The surface this nanobody covers is mostly helical, with stretches of loop, and it mixes nonpolar side chains with charged ones. It belongs to the regulatory protein MarR from Clostridia. All structures and changes in binding described here are computed, and none has been measured.

Target sequence: MLNKRQIMIELDGLFQKVVKEENCQFKELLHENITPAQFMLLKLICHKAECKAADIAQILEVSPAAATNMLERLYKNGWIERGRSEKDRRVVWLKLTPSGKELLTDVEARRIDLMLERFKNVTEEEMVFIKKIFLNVLNNMKPD

Starting nanobody: EVQLVESGGGLVQAGGSLRLSCVASGINFDKGLMAWYRQPPGNERDWVATIYRGDTTYADSVKGRFTVSRDNAKNTLYLQMNSLEPEDTATYYCWDYFFDIWGQGTLVTVSS

Co-folded model of the target and the binder:
């Protein structure tokens, strides 16, 4: 009969399908002229204290030119602000504007609402159980 | 640039208390999910506690004895450990979900 290995093969396939559908829904949520990459960059700037332009290239593992192009689009849309350090003019700091913060908050809230609709037939008890499973899986991960 | 540094570990007698600190550099501390893990000698890393915006959850083995909190002004995550038992002996790590980074750990030894 079915064993843990067979169940894991099925879960792996189902997980990949769910992620694919979530990415599709996320792109639809962002149809107001922001790409998933640009949205991820807003999140990075939000989460990184004292964010600098050099940090973006390093963290995303992209060329400095690619990072600059991504940042220019965010700046042109009014979602980030930037400046040069008076002590070292090679340093460019980054910060979300109020508009950028509002966009990030709004998109994240709408994403949660969409996920809640997809989980409408899943009970709260079942959601807590899934959370516990993921925490157990994280316990098995090795440190970097 | 993004870094976590744990401290506060040491040798303590069973029944005692200890408070661990995790100082975060380069992270907007109040925005993210963070957790404490521990690795007993010769064993795998175990989840201990998670904090997200003020919501906390704990592993069953530490509920009622351990409390996670944070001080956003100091960018510091705390783990208050009371009623320590020898089984709590481990290297304790703090973890940031968004950046998926770990500190280097701080060793806690609980002697009987």
């Amino acid at each position: 009969m079915l064993n843990k290995r067979q169940i894991m093969i099925e879960l792996d396939g189902l997980f990949q399908k769910v992620v694919k559908e979530e990415n599709c829904q996320f792109k639809e949520l962002l149809h107001e002229n922001i790409t998933p990459a640009q949205f991820m960059l807003l999140k990075l700037i939000c989460h990184k204290a004292e964010c600098k332009a050099a940090d973006i290239a390093q963290i995303l593992e992209v060329s400095p030119a690619a990072a600059t192009n991504m940042l220019e689009r965010l700046y042109k849309n009014g979602w980030i602000e930037r400046g040069r350090s008076e002590k070292d003019r090679r340093v460019v700091w980054l910060k979300l504007t109020p508009s950028g913060k509002e966009l990030l908050t709004d998109v994240e809230a709408r994403r949660i609402d969409l996920m809640l609709e997809r989980f409408k037939n899943v009970t709260e008890e079942e959601m807590v159980f899934i959370k516990k499973i993921f925490l157990n899986v994280l316990n098995n991960m090795k440190p970097d | 640039e993004v870094q976590l540094v744990e401290s506060g570990g040491g040798l303590v007698q069973a029944g005692g208390s200890l408070r661990l600190s995790c100082v975060a550099s380069g992270i907007n501390f109040d925005k993210g999910l963070m957790a404490w893990y521990r690795q007993p000698p010769g064993n795998e890393r175990d989840w201990v506690a998670t904090i997200y915006r003020g919501d906390t959850t704990y592993a069953d083995s530490v509920k009622g004895r351990f409390t996670v909190s944070r001080d956003n002004a100091k960018n510091t995550l705390y783990l208050q450990m009371n009623s320590l038992e020898p089984e709590d002996t481990a290297t304790y790590y703090c973890w940031d979900y968004f950046f998926d980074i770990w500190g280097q750990g701080t060793l806690v030894t609980v002697s009987s």

Residues are numbered sequentially along each chain, not by an antibody scheme. Each mutant is built on the current lead, the best design so far, and compared with it. The first lead is the starting nanobody, which cannot be placed reliably on the target.

## Mutant 1: Gly26Leu and Phe99Met

Gly26Leu in the binder's CDR1 loop, with Phe99Met in CDR3, is predicted to bind worse. Leucine restricts a flexible backbone position, while methionine replaces a flat ring with a pliable chain. The placement on MarR remains uncertain, so contacts cannot explain the loss, and the starting design stays the lead.

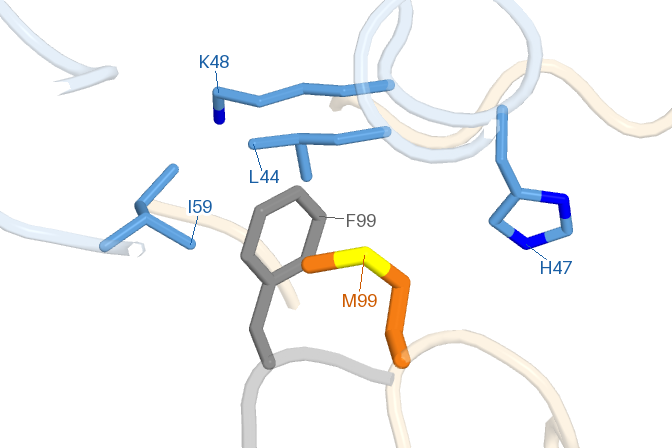
Phe99Met with target Leu44, His47, Lys48 and Ile59, showing the old side chain in gray, the new one in orange and the target's residues in blue. Dashes in these pictures mark polar contacts in a single prediction; the discussion ignores those that don't recur across predictions.

## Mutant 2: Asn28Thr and Lys31Arg

The predicted effect of Asn28Thr and Lys31Arg, both in CDR1, is negative. These are conservative mutations, one staying polar and the other positively charged. Without a dependable pose, neither can be singled out, and both are dropped.

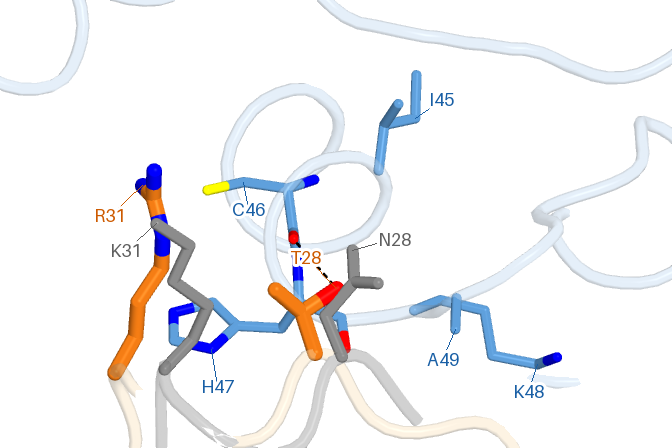
Asn28Thr and Lys31Arg with target residues Ile45 through Ala49.

## Mutant 3: Gly26Asp and Phe98Asn

Combining Gly26Asp with Phe98Asn is expected to hurt. CDR1 gains a negative charge and CDR3 trades an aromatic ring for a small amide. That leaves less nonpolar surface to bury, though no trustworthy pose links this to the result. The lead is unchanged.

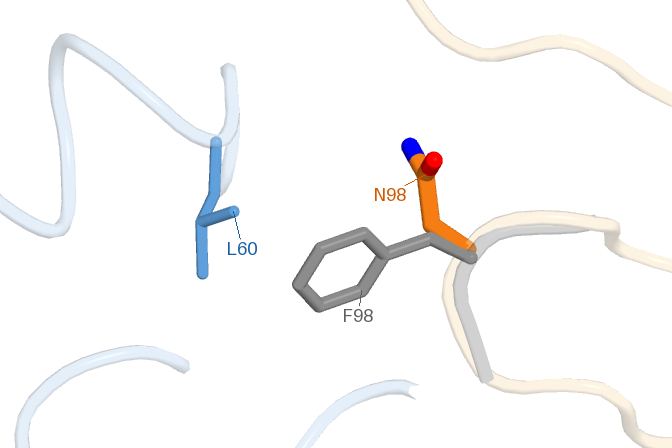
Phe98Asn with target Leu60, the old binder laid onto the new pose.

## Mutant 4: Gly26Phe and Phe99Trp

Gly26Phe with Phe99Trp is predicted to be harmful. Both add aromatic bulk, which can be useful when there is a surface to receive it. Here the nanobody still finds no definite position, and the pair is discarded.

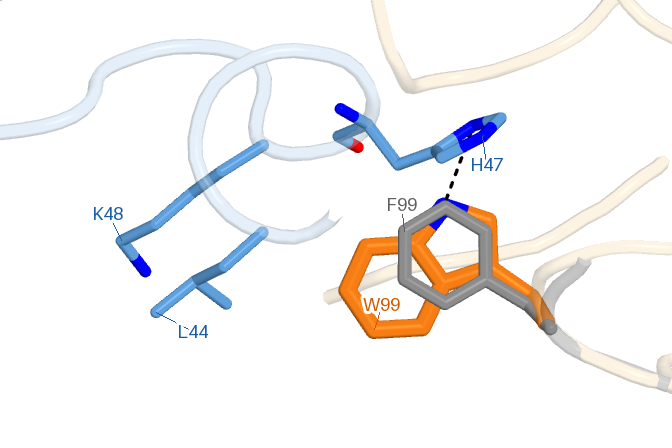
Phe99Trp with target Leu44, His47 and Lys48, the old binder laid onto the new pose.

## Mutant 5: Asn28Thr and Thr50Val

With Asn28Thr in CDR1 and Thr50Val in CDR2, the nanobody is predicted to bind worse. Valine keeps threonine's branched shape but lacks its hydroxyl. Both mutants carrying Thr28 fall behind, although each has another mutation and an unresolved pose. The starting design remains the lead.

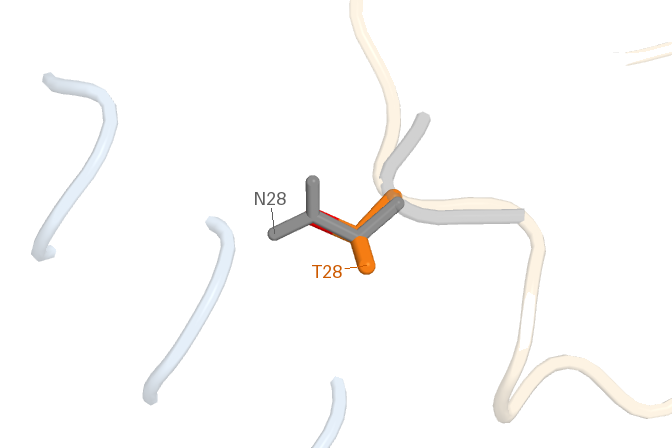
Asn28Thr, the old binder laid onto the new pose, with no target residue close enough to draw.

## Mutant 6: Gly26Met and Asn28His

Gly26Met and Asn28His together have a negative predicted effect. They put a long nonpolar chain and a polar ring close together in CDR1. No reliable interface emerges to show why this costs anything, and neither is kept.

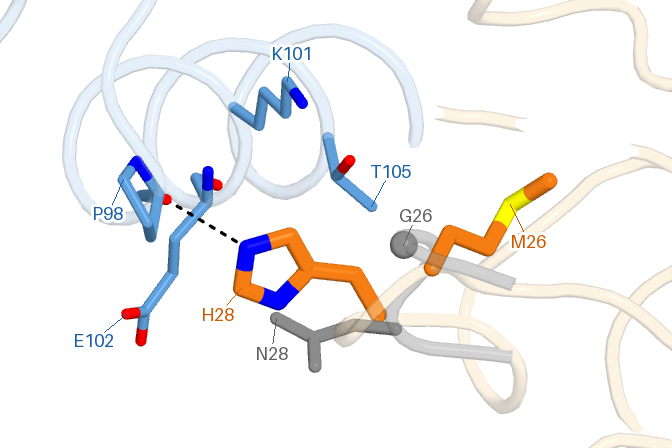
Asn28His and Gly26Met with target Pro98, Lys101, Glu102 and Thr105, the old binder laid onto the new pose.

## Mutant 7: Gly26Met and Asn28Arg

Pairing Gly26Met with Asn28Arg is also expected to hurt. Arginine offers more reach than histidine and a full positive charge, yet the pose stays unsettled. The cost could come from the shared methionine or from losing the asparagine, and the lead stands.

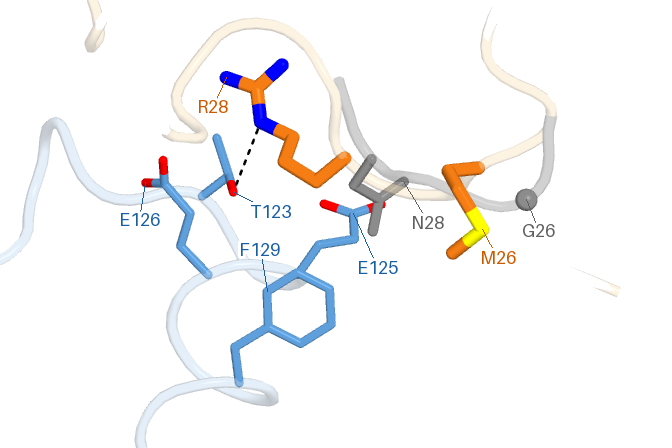
Asn28Arg and Gly26Met with target Thr123, Glu125, Glu126 and Phe129, the old binder laid onto the new pose.

## Mutant 8: Gly26Tyr and Lys31Val

The mutant carrying Gly26Tyr and Lys31Val is predicted to bind worse. CDR1 gains a large ring and swaps a long, charged side chain for a short, greasy one. With no credible placement, the cause is unknown, and the pair is set aside.

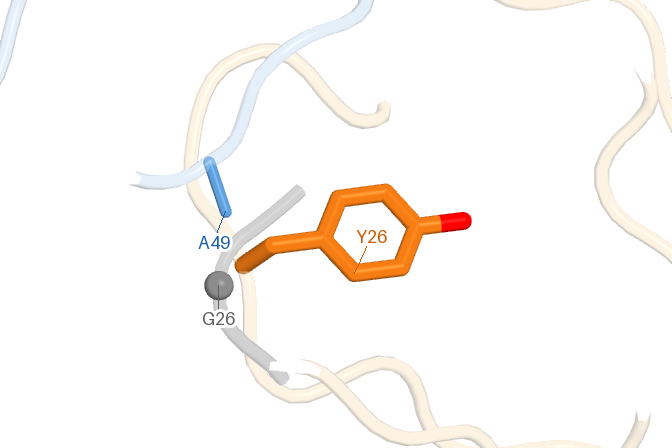
Gly26Tyr with target Ala49, the old binder laid onto the new pose.

## Mutant 9: Asn28Ser and Thr57Trp

Asn28Ser in CDR1 with Thr57Trp in CDR2 is predicted to be harmful. Serine shortens a polar side chain, and tryptophan adds a broad aromatic face. There are again no dependable contacts to interpret, so the starting design continues as the lead.

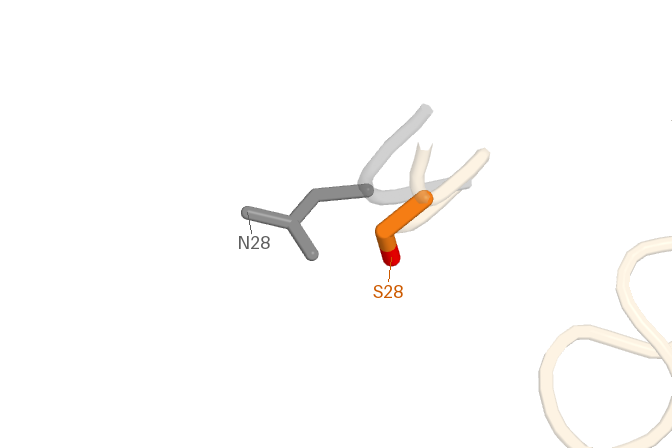
Asn28Ser, the old binder laid onto the new pose, with no target residue close enough to draw.

## Mutant 10: Lys31Arg and Trp95Tyr

Lys31Arg in CDR1 with Trp95Tyr in CDR3 is predicted to bind far better, and this mutant becomes the current lead. The nanobody now takes up a well-defined position. Its Arg31 rests against target Cys46 and hydrogen-bonds to target Thr105, while its Tyr95 lies against target Leu135.

Arginine's long stem and polar tip suit this combination of packing and hydrogen bonding, and tyrosine may fit where the larger tryptophan did not. Arg31 also appeared in mutant 2, with a different partner and a poorer result, so the gain cannot be assigned to it alone.

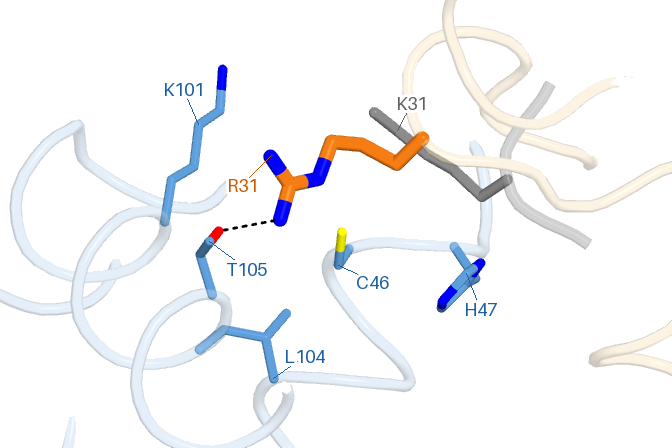
Lys31Arg with target Cys46, His47, Lys101, Leu104 and Thr105.

## Mutant 11: Gly26Leu and Asp100Arg

Gly26Leu together with Asp100Arg in CDR3 is expected to hurt badly. In the lead, binder Asp100 forms a salt bridge and a backbone hydrogen bond with target Lys142. Arg100 holds no lasting contact, plausibly because its positive charge is unwelcome beside lysine. Binder Leu26 retains glycine's backbone hydrogen bond to target Ala49 and adds packing against Ala49 and Glu50.

The pose also shifts. Binder Asn28 meets target Ala49 and binder Trp47 meets target Asn139, but binder Arg31 loses Cys46 and Thr105, and binder Tyr37 leaves Leu135. New contacts evidently need not make up for displaced ones, and the lead is retained.

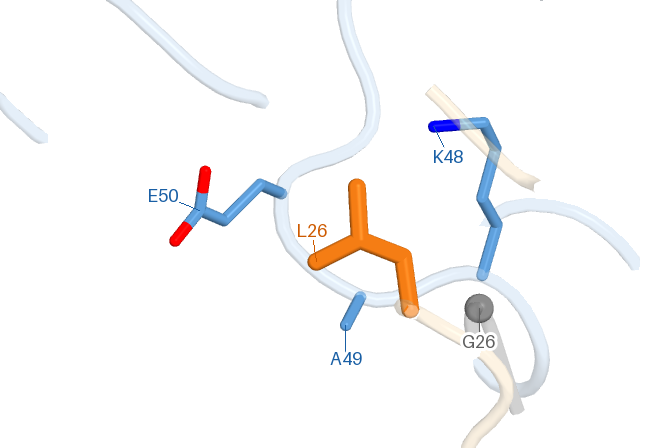
Gly26Leu with target Lys48, Ala49 and Glu50.

## Mutant 12: Ile27Thr and Phe98Tyr

The predicted effect of Ile27Thr in CDR1 and Phe98Tyr in CDR3 is strongly negative. In the lead, binder Ile27 only grazes target His47 and Ala49, whereas binder Phe98 sits against Lys43, Leu44 and His47. The mutant no longer has a reliable pose. Tyrosine's hydroxyl may be awkward to bury there, or the more polar threonine may disturb CDR1. Neither mutation is kept.

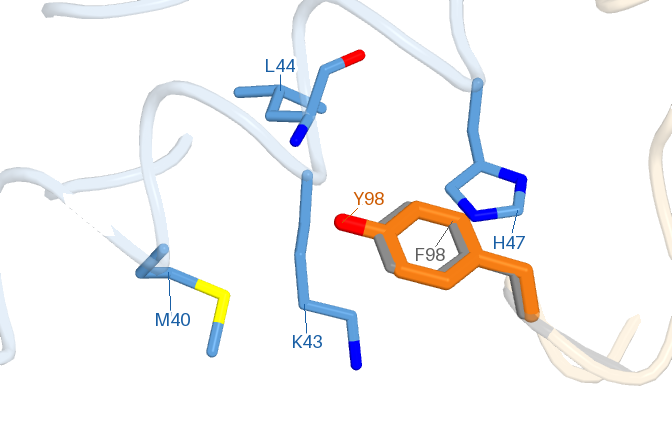
Phe98Tyr with target Met40, Lys43, Leu44 and His47, the mutant laid onto the earlier design's pose.

## Mutant 13: Gly26Trp and Asn28His

Gly26Trp with Asn28His is predicted to bind far worse. The lead's Gly26 makes a backbone-to-backbone hydrogen bond with target Ala49. Its Asn28 does the same with target His47, leans on that residue and hydrogen-bonds to the backbone of Cys46.

With both mutations, the placement becomes uncertain. Backbone pairing needs a close, precise approach, which larger side chains could obstruct. Either ring might be responsible, and the lead stays.

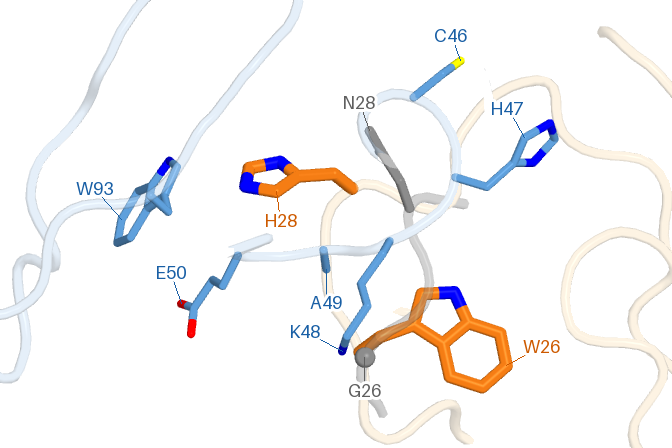
Asn28His and Gly26Trp with target Cys46 through Glu50 and Trp93, the mutant laid onto the earlier design's pose.

## Mutant 14: Arg31Trp and Asp100Asn

Arg31Trp with Asp100Asn is expected to help, and both pass into the new lead. Binder Trp31 gives up arginine's hydrogen bond to target Thr105, keeps Cys46 and reaches Lys101 and Leu104. A broad ring suits the nonpolar surface offered by cysteine, leucine and a lysine stem.

Binder Asn100 loses aspartate's salt bridge and backbone hydrogen bond to target Lys142, and merely brushes Leu138 and Lys142. The tryptophan's wider packing is the likelier source of the gain, although the mutations are not separated. The salt bridge appears dispensable in this setting, so its loss may not be the whole explanation for mutant 11.

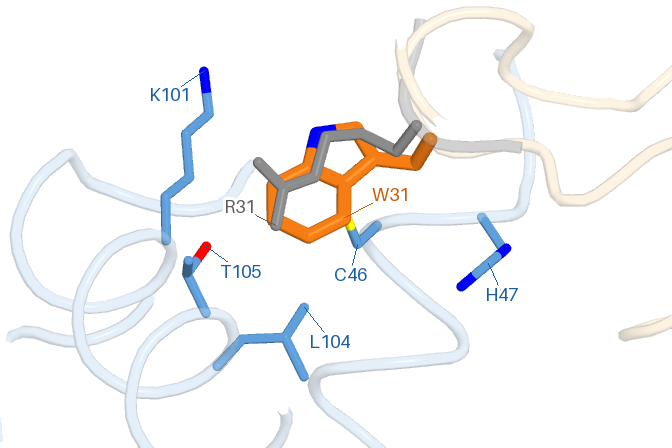
Arg31Trp with target Cys46, His47, Lys101, Leu104 and Thr105.

## Mutant 15: Tyr97Asn and Phe98Trp

Tyr97Asn and Phe98Trp, both in CDR3, are together predicted to be harmless, leaving binding about the same. Binder Asn97 loses tyrosine's faint contact with target Lys131. Binder Trp98 holds on to Lys43 and His47, but not to Leu44. Elsewhere, binder Trp31 gains target His47 while binder Val2 loses target Lys48.

These changes may roughly cancel. Position 98 seems to have room for a larger ring, which argues against size alone as the trouble with tyrosine. With no clear gain, the lead is unchanged.

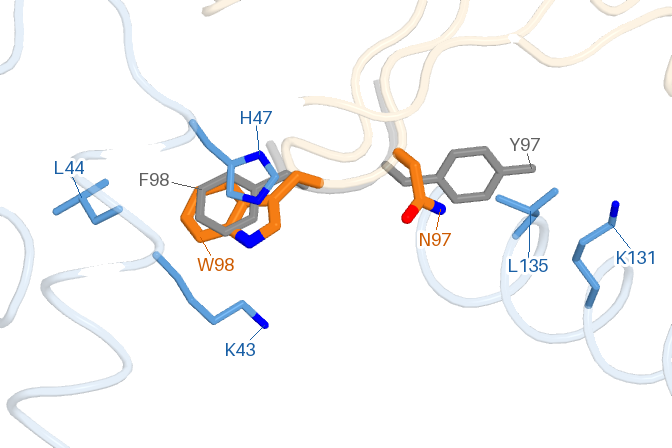
Phe98Trp and Tyr97Asn with target Lys43, Leu44, His47, Lys131 and Leu135.

## Mutant 16: Tyr95Phe and Phe99Met

Tyr95Phe with Phe99Met, both in CDR3, is predicted to be very harmful. Binder Phe95 fails to maintain tyrosine's contact with target Leu135, while binder Met99 still meets His47 and Lys48 as phenylalanine did. The pose moves, separating binder Val2 from target Lys48 and binder Phe98 from target Leu44.

Tyrosine's hydroxyl may help position CDR3, though no hydrogen bond from it to the target is seen. Alternatively, methionine may brace the interface less well than a rigid ring. Both mutations are dropped.

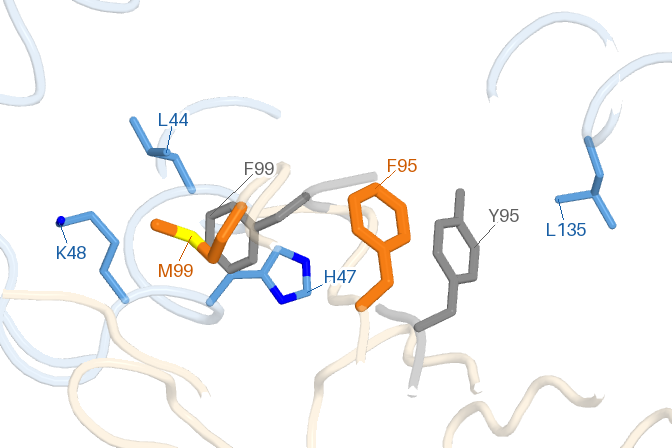
Phe99Met and Tyr95Phe with target Leu44, His47, Lys48 and Leu135.

## Mutant 17: Phe29Ala and Phe99Trp

For Phe29Ala in CDR1 and Phe99Trp in CDR3, the predicted effect is positive, making this mutant the current lead. Neither residue at binder position 29 has a persistent target contact. Binder Trp99 keeps target His47 and Lys48, extends to Leu44 and Ile59, and adds a hydrogen bond to the His47 backbone.

Tryptophan offers both a wider nonpolar face and a ring NH that can donate a hydrogen bond. This suggests it drives the gain, though Ala29 could act indirectly. Trp99 was also part of the poorer mutant 4, so its value may depend on the surrounding residues.

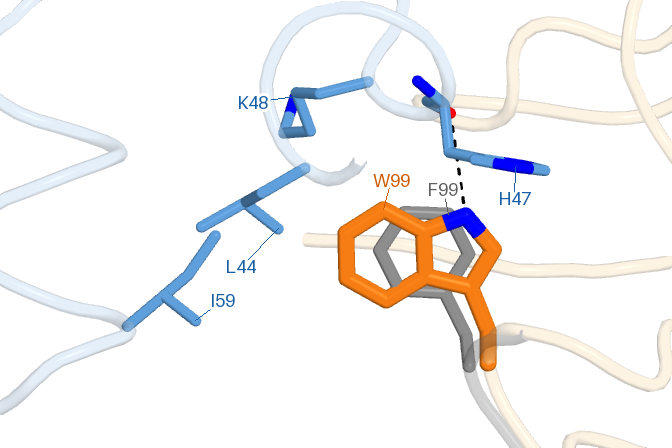
Phe99Trp with target Leu44, His47, Lys48 and Ile59.

## Mutant 18: Gly26Val and Phe98Leu

Gly26Val with Phe98Leu is expected to hurt severely. The lead's Gly26 pairs with the backbone of target Ala49 and its Phe98 covers Lys43, Leu44 and His47, but the mutant cannot be placed with confidence. Branched valine may strain CDR1, and leucine lacks the flat face that phenylalanine and tryptophan both present. The lead is retained.

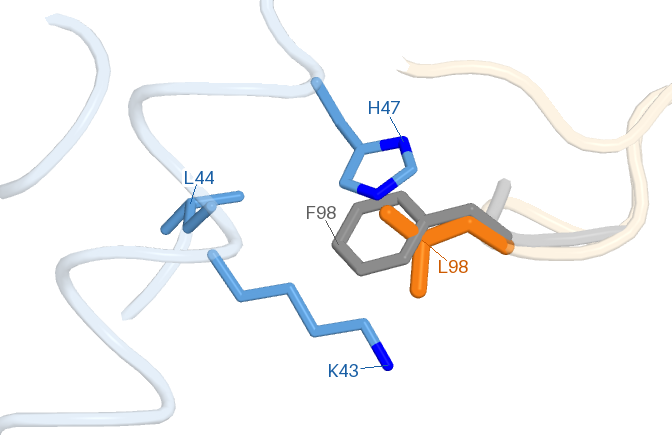
Phe98Leu with target Lys43, Leu44 and His47, the mutant laid onto the earlier design's pose.

## The resulting design

Mutant 17 is the best design overall. It carries Phe29Ala, Lys31Trp, Trp95Tyr, Phe99Trp and Asp100Asn, has a confidently modelled interface, and is predicted to bind far better than the starting nanobody.

Final sequence: EVQLVESGGGLVQAGGSLRLSCVASGINADWGLMAWYRQPPGNERDWVATIYRGDTTYADSVKGRFTVSRDNAKNTLYLQMNSLEPEDTATYYCYDYFWNIWGQGTLVTVSS

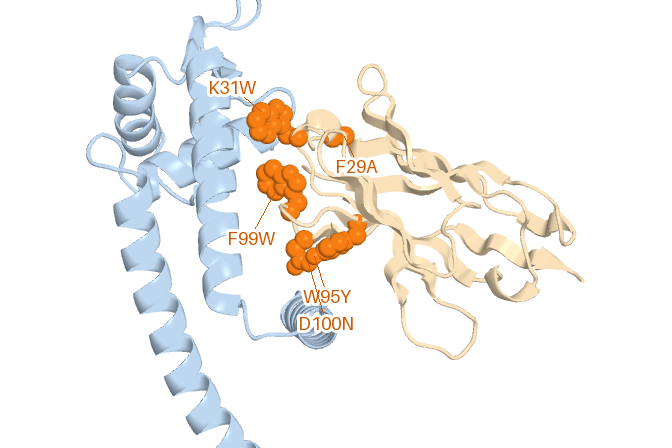
The whole final complex, with the target in pale blue, the binder in pale orange and the side chains that differ from the start as orange spheres.

## What this target wants

The predictions favor aromatic side chains around the target's helix end at Lys43 to His47. Binder Phe98 and Trp99 cover Leu44 and His47, with Trp99 also reaching Ile59 and bonding to the target backbone. Binder Trp31 spreads over Cys46, Lys101 and Leu104, and framework Val2 meets target Lys48.

In CDR1, they favor keeping Gly26 and Asn28, which hydrogen-bond to the target backbone between Cys46 and Ala49. Every mutant replacing either is predicted to bind worse, though always with another mutation present. Toward the target's C-terminus, binder Tyr37 and Tyr95 lie against Leu135. In the final model, neutral binder Asn100 rests on Leu138 and makes a backbone hydrogen bond with Lys142.

The predictions discourage bulk at binder positions 26 and 28, phenylalanine at 95, tyrosine or a nonaromatic residue at 98, methionine at 99 and a positive charge at 100. Each warning comes from paired mutations, so the broader pattern is the firmer guide: preserve the close backbone pairing and extend aromatic packing around it.